The target was the bacterial transcriptional regulator MraZ.

Target sequence: MDNPPLLWITVRSGPQIEKGRVAIPSKFRSKISGGAIITRGLDKCLFVFTKTDWEKLAGKLIELPLAQANSRAFVRLMLSGASDVKLDVQGRILVPDYLRKYAGVKKAVKVIGVYNRMEVWDEKNWEAYKSKTESASDEIAEKMADLGI

Starting binder sequence: DDDDEDDEEEGLTLEQRIKRYEQIIFDLRQLLKKNTVSSDASPKERMDARMRKGILKWAIAILQFDLEELQQ

The predicted pose of the binder on its target:
């Protein structure tokens, strides 16, 4: 098991985006020391994968039995939103501007671990999502269970 | 019409781009609908179907977002 799943679901508040960079929780840094992939996520968040887990996901996208005419376009559309990122010496990754705009990341962020990925949220968006979905608590539990890759 | 696709990757009109997104999203939704397990499916088959469900829902959401941006 070279890439064990991220078993902890950790909600961390407090990191701020500075010059487009976000500090990664120390418990996740060793898992992405060889690089990571950041891309658009569900609910206007960002997904961060190890390169190994991203390659597995990309392989599964390629394997979907779409009509041949659409398969190449589909894969291109899904992969074009992804960016390679690396930890800097301070344990931060650069979040490209187009992804910051997609996710509405302004200043304060939440970084959480969800099975085989991290999610980066604008803090206000995370609080709104959590408040909305706490009134539908069954849906929150189901979504967290279903968002594993 | 299928023979033109390889030569015009980025030459599509806005209407043609919208139709491409719509067709891909439709196909993904059909795959999601077909993503079922039998009552005697193995634990591995159940896990694989659950993972495919997550991937399909994610892909649909991303492409739906792009489609909505094109239509503004």
């Amino acid at each position: 098991m070279d890439n064990p799943p991220l078993l902890w679901i950790t909600v961390r508040s407090g990191p701020q985006i500075e010059k487009g960079r976000v500090a990664i929780p120390s418990k996740f840094r060793s898992k992405i020391s060889g690089g990571a992939i950041i891309t658009r996520g569900l609910d206007k968040c960002l997904f961060v994968f190890t390169k190994t887990d991203w390659e597995k996901l990309a392989g599964k996208l390629i394997e979907l039995p779409l009509a041949q005419a659409n398969s190449r376009a589909f894969v291109r559309l899904m992969l074009s939103g992804a960016s390679d990122v690396k930890l800097d010496v301070q344990g931060r990754i650069l979040v490209p501007d187009y992804l910051r705009k997609y996710a509405g990341v302004k200043k304060a962020v939440k970084v959480i671990g969800v099975y085989n990925r991290m999610e980066v949220w604008d803090e206000k968006n995370w609080e709104a999502y959590k408040s909305k979905t706490e009134s539908a608590s069954d849906e929150i539990a189901e979504k967290m269970a279903d968002l594993g890759i | 019409d299928d023979d033109d696709e390889d030569d015009e990757e980025e030459g599509l009109t806005l209407e043609q781009r919208i139709k491409r997104y719509e067709q891909i999203i439709f196909d993904l939704r059909q795959l999601l609908k077909k993503n079922t397990v039998s009552s005697d499916a193995s634990p591995k088959e159940r896990m694989d179907a659950r993972m495919r469900k997550g991937i399909l829902k994610w892909a649909i959401a991303i492409l739906q977002f792009d489609l909505e941006e094109l239509q503004q």

All structures and outcomes below were predicted computationally and have not been tested experimentally.

## Trial 1

R20F and L31Y altered the binder's second helix, where R20 lay against target A73 and L31 against target P65. The variant was predicted to bind far more weakly than the starting binder, which remained the working design. The rings added contacts with target N70 and L66, but binder I24 left target A73 and binder R50 lost its salt bridge to target D146. The bulkier side chains may have shifted the helix.

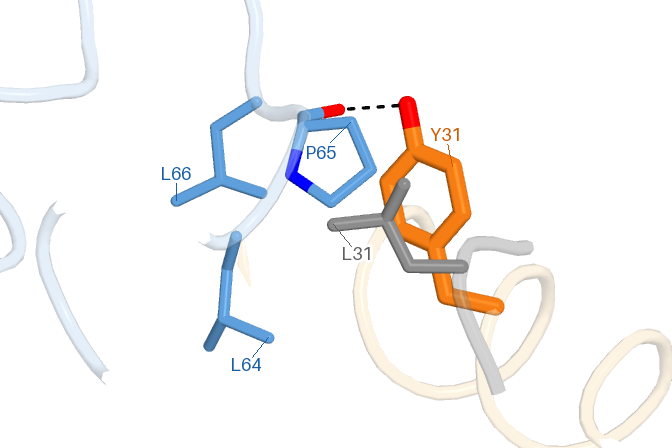
L31Y beside target L64, P65 and L66, with the old side chain in gray, the new one in orange and target residues in blue. Only one of the repeated predictions is pictured each time, with dashes for its possible hydrogen bonds; the text counts only contacts that most of the models share.

## Trial 2

E9R, D27P and R50A replaced a residue with no steady contact, a hydrogen-bond partner of target N70, and the salt-bridge partner of target D146, respectively. Predicted binding suffered. Both bonds disappeared, although binder K57 took over the bridge. Proline may also have distorted the second helix.

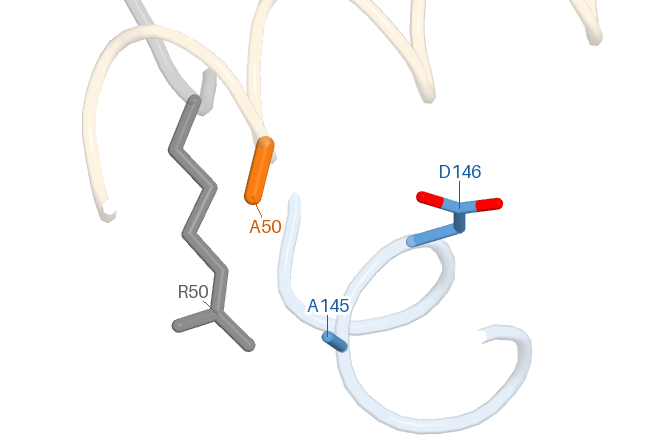
R50A with target A145 and D146.

## Trial 3

D6S, I55T and F65Y were combined. D6 had no stable contact, while in the third helix I55 rested on target L57 and K60, and F65 on target Y102. The variant was expected to bind more loosely. Y65 kept its contact, but T55 only grazed target L57 and L61, suggesting that a small polar residue covered this hydrophobic patch poorly.

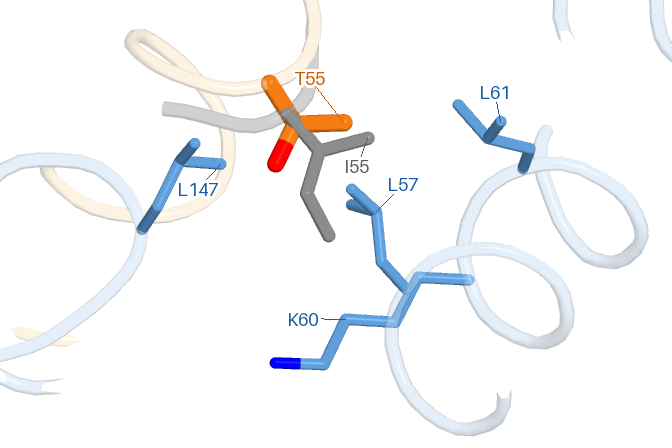
I55T with target L57, K60 and L61.

## Trial 4

R20H and I55L changed the residues lying against target A73 and against target L57 and K60, respectively. The prediction was for a poorer binder. L55 additionally reached target L61 and L64, but H20 made only glancing contact and binder R50 lost its salt bridge. Those losses may have outweighed the wider packing.

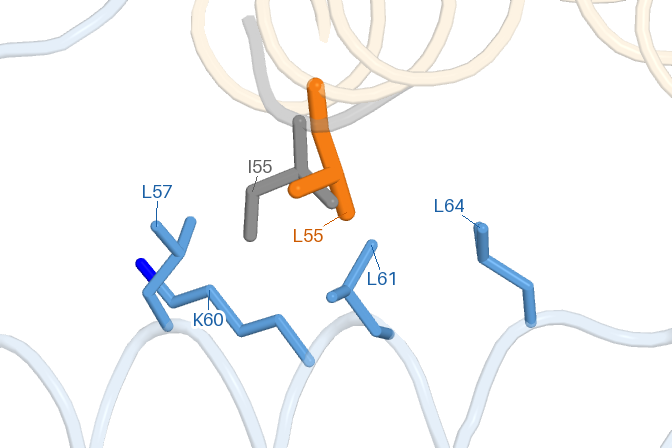
I55L with target L57, K60, L61 and L64.

## Trial 5

A59S, I62V and F65Y all fell in the third helix. A59 had touched target F74 and M78, I62 target R40 and M78, and F65 target Y102. The modelled interaction was strengthened, and the variant became the working design. Each new residue kept the same partners, so the contacts did not explain the gain. F65Y had also appeared in the weaker trial 3 variant, and no mutation could be credited individually.

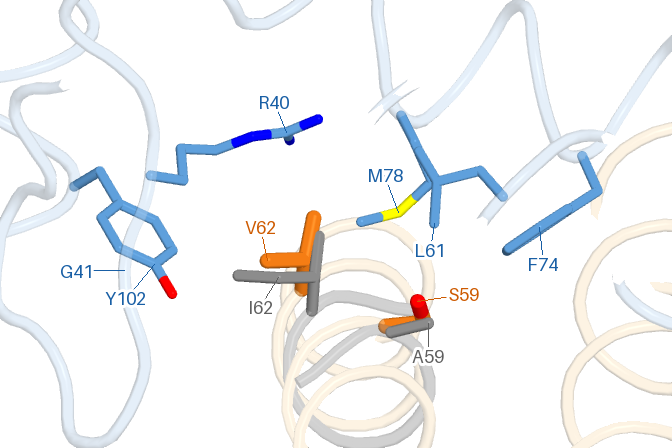
I62V and A59S with target R40, F74 and M78.

## Trial 6

E8D shortened a residue that brushed target R76, and Y65L replaced the ring against target Y102. Predicted recognition was poorer than in the working design. Binder D7 and D8 both formed salt bridges with target R76, and L65 still touched target Y102. Leucine may have matched that aromatic neighbor less well, at a cost the new bridges did not offset.

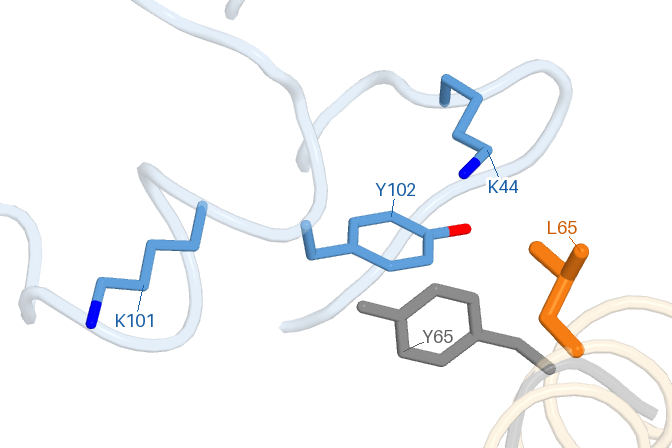
Y65L with target K44, K101 and Y102.

## Trial 7

Y21E, L31W and R52E altered residues that lay on target L77, lay on target P65 and L66, and skimmed target L64, respectively. This binder was predicted to be weaker. W31 retained only target P65, binder I24 left target A73, and binder D27 lost its hydrogen bond to target N70, although binder K57 gained a bridge to target E142. A charge beside a leucine and a bulky ring at position 31 may both have unsettled the second helix.

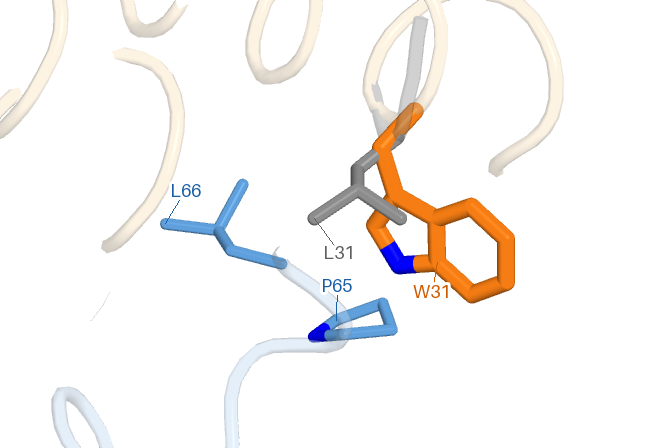
L31W with target P65 and L66.

## Trial 8

Q23S and A61S changed two residues in marginal contact, Q23 with target N70 and A61 with target L42. The pair helped predicted binding and was carried into the working design. S23 hydrogen-bonded to target N70, while S61 only brushed target L42, D43 and Y102. Binder D27 gained packing on target L66 and a hydrogen bond to the backbone of target A67. This extended polar network plausibly explained the gain, though neither serine was tried alone.

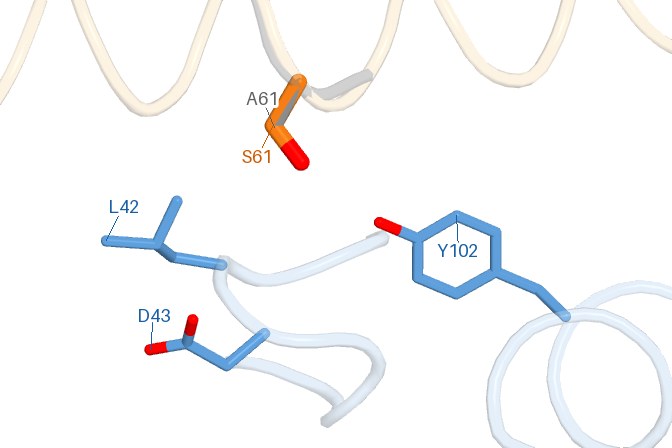
A61S with target L42, D43 and Y102.

## Trial 9

D6E, D27R and L56I were applied together. D6 by then formed a salt bridge with target R72, D27 engaged target L66, A67 and N70, and L56 lay on target L64. Looser binding was predicted. I56 kept its contact, but E6 had no steady partner and R27 made neither of the aspartate's hydrogen bonds. Arginine probably could not replace a carboxylate as a hydrogen-bond acceptor.

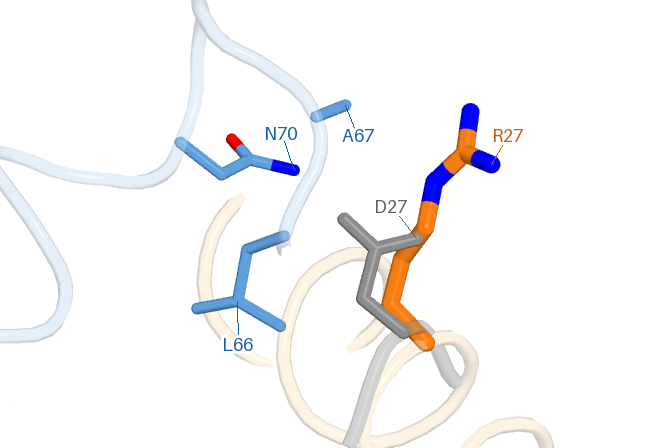
D27R with target L66, A67 and N70.

## Trial 10

I55F, L56W and D66Y placed aromatics in the third helix. I55 had touched target L57 and K60, L56 had touched target L64, and D66 had paired with target R40. The variant was expected to be a much worse binder. F55 spread onto target L61 and L64, but W56 scarcely met the latter, and Y66 traded the salt bridge for hydrogen bonds and packing at target R40 and L77. Binder D27, L28 and L31 lost contacts at target L66 and A67, suggesting that the added bulk displaced the neighboring helix.

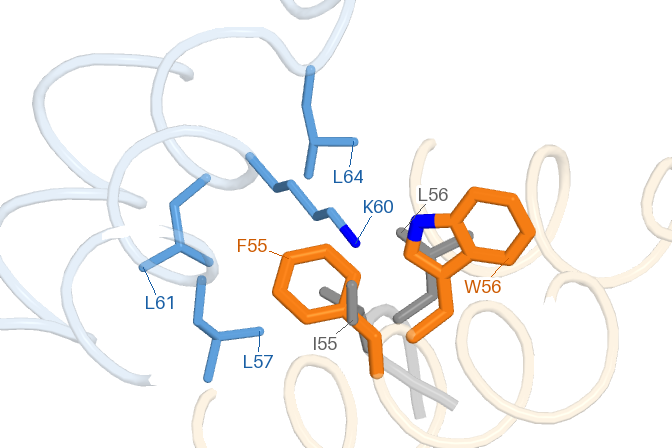
I55F and L56W with target L57, K60, L61 and L64.

## Trial 11

D27M and I55Y replaced the hydrogen-bond partner of target A67 and N70 and the residue covering target L57 and K60. The computed interaction was undermined. Y55 also reached target L61 and L64, and binder K57 bridged to target D146, but M27 kept only its packing on target L66. The missing hydrogen bonds were a likely cost.

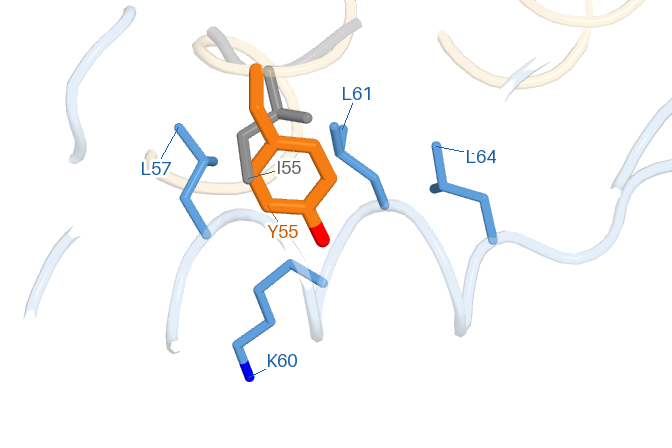
I55Y with target L57, K60, L61 and L64.

## Trial 12

V62K and Y65A changed the valine against target R40 and M78 and the tyrosine against target K44 and Y102. Predicted recognition was far poorer, and no reliable binding arrangement emerged. A positive charge near target R40 and the removal of an aromatic ring were both plausible causes.

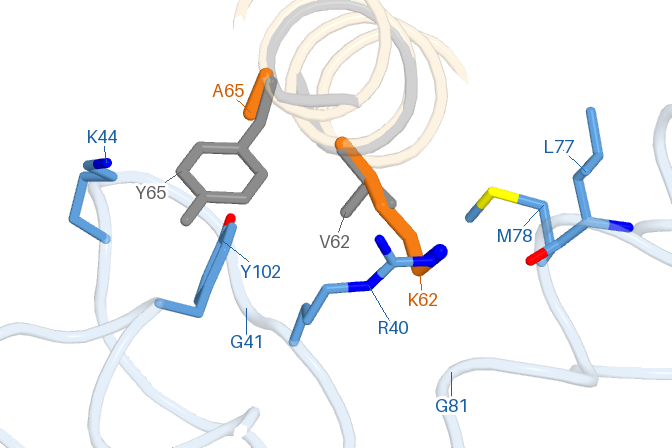
V62K and Y65A, laid onto the earlier design's pose, with target R40, K44, M78 and Y102.

## Trial 13

R20W, Y21V and D66W replaced the partners of target A73, L77 and R40, respectively. The variant was modelled as a weaker binder. W20 kept target A73 and hydrogen-bonded to target N70, but V21 and W66 made only faint contacts, and binder D27 lost its bond to target A67. Reduced cover of target L77 and the missing salt bridge to target R40 probably contributed.

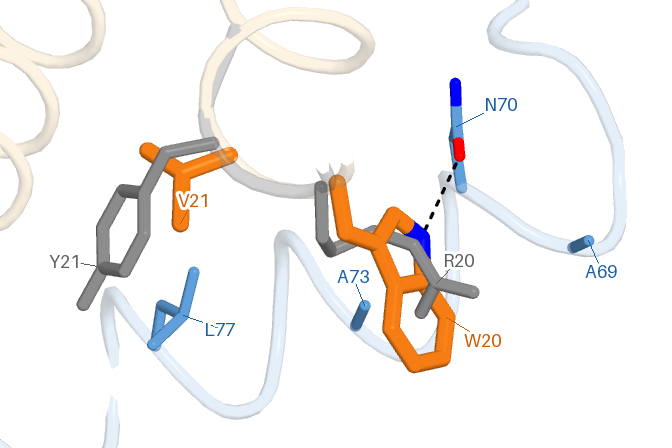
R20W and Y21V with target N70, A73 and L77.

## Trial 14

W58H was paired with S59A. W58 had nestled among target G41, L42, F47, W54, L57, L61 and M78 and hydrogen-bonded to the backbone of target R40, while S59 touched target F74 and M78. The mutations severely hurt predicted binding, and the binder could not be placed with confidence. Since alanine had been accommodated at position 59 earlier, the likelier cause was histidine, too small and polar for this hydrophobic pocket.

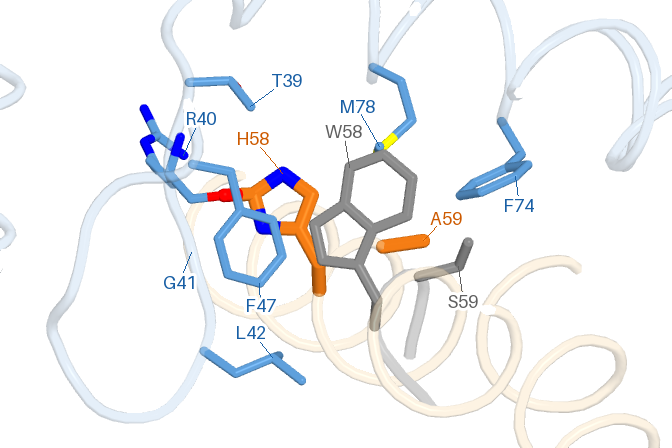
W58H and S59A with target R40, L42, F47, F74 and M78.

## Trial 15

E9F replaced a residue without a stable partner, and D27E lengthened the acid at target L66, A67 and N70. The variant was predicted to bind about as before and was not adopted. E27 preserved both hydrogen bonds, consistent with the carboxylate mattering more than its reach. F9 settled on target A73 and L77, perhaps offset by binder R20 leaving target A73 and binder L31 leaving target L66.

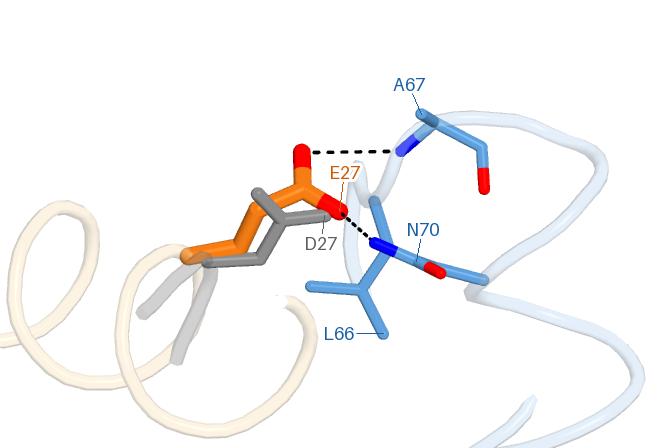
D27E with target L66, A67 and N70.

## Trial 16

I24H and E69S changed a residue set against target N70, A73 and F74 and one that grazed target K101. The result was a far weaker predicted binder. S69 had no steady contact, and H24 kept only target F74. Binder S23 and D27 lost their hydrogen bonds to target N70 and A67, respectively, suggesting that isoleucine had seated the helix for its polar neighbors.

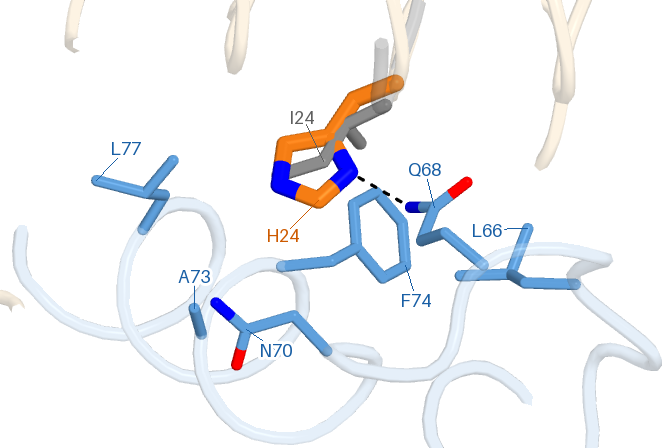
I24H with target N70, A73 and F74.

## Final design and target preferences

The best design came from trial 8 and carried Q23S, A59S, A61S, I62V and F65Y. It was predicted to bind better than the starting binder, with a confidently modelled interface.

Final binder sequence: DDDDEDDEEEGLTLEQRIKRYESIIFDLRQLLKKNTVSSDASPKERMDARMRKGILKWSISVLQYDLEELQQ

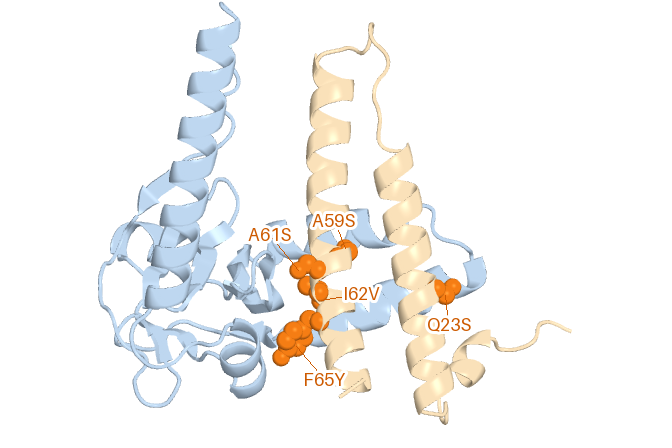
The final complex, with the target in pale blue, the binder in pale orange and side chains that differ from the start as orange spheres.

Because mutations were always combined, preferences at single positions remained inferences. In the binder's third helix, the predictions favored W58 in the hydrophobic pocket, with compact residues at 59 and 62 and L63 around target M78. They also favored I55 and L56 along target L57 to L64, an aromatic at 65 against target Y102, and an acid at 66 facing target R40.

In the second helix, they favored I24 and L28 on target F74, Y21 on target L77, R20 on target A73 and L31 by target P65. A serine at 23 and either acid at 27 supplied the hydrogen bonds at target N70 and A67.

The predictions argued against histidine at 24 or 58, lysine at 62, loss of the carboxylate at 27, and aromatic replacements at 20, 31, 55, 56 or 66. Wider contact from a larger side chain often came with losses elsewhere, and the favored design relied on modest substitutions that preserved the hydrophobic anchors.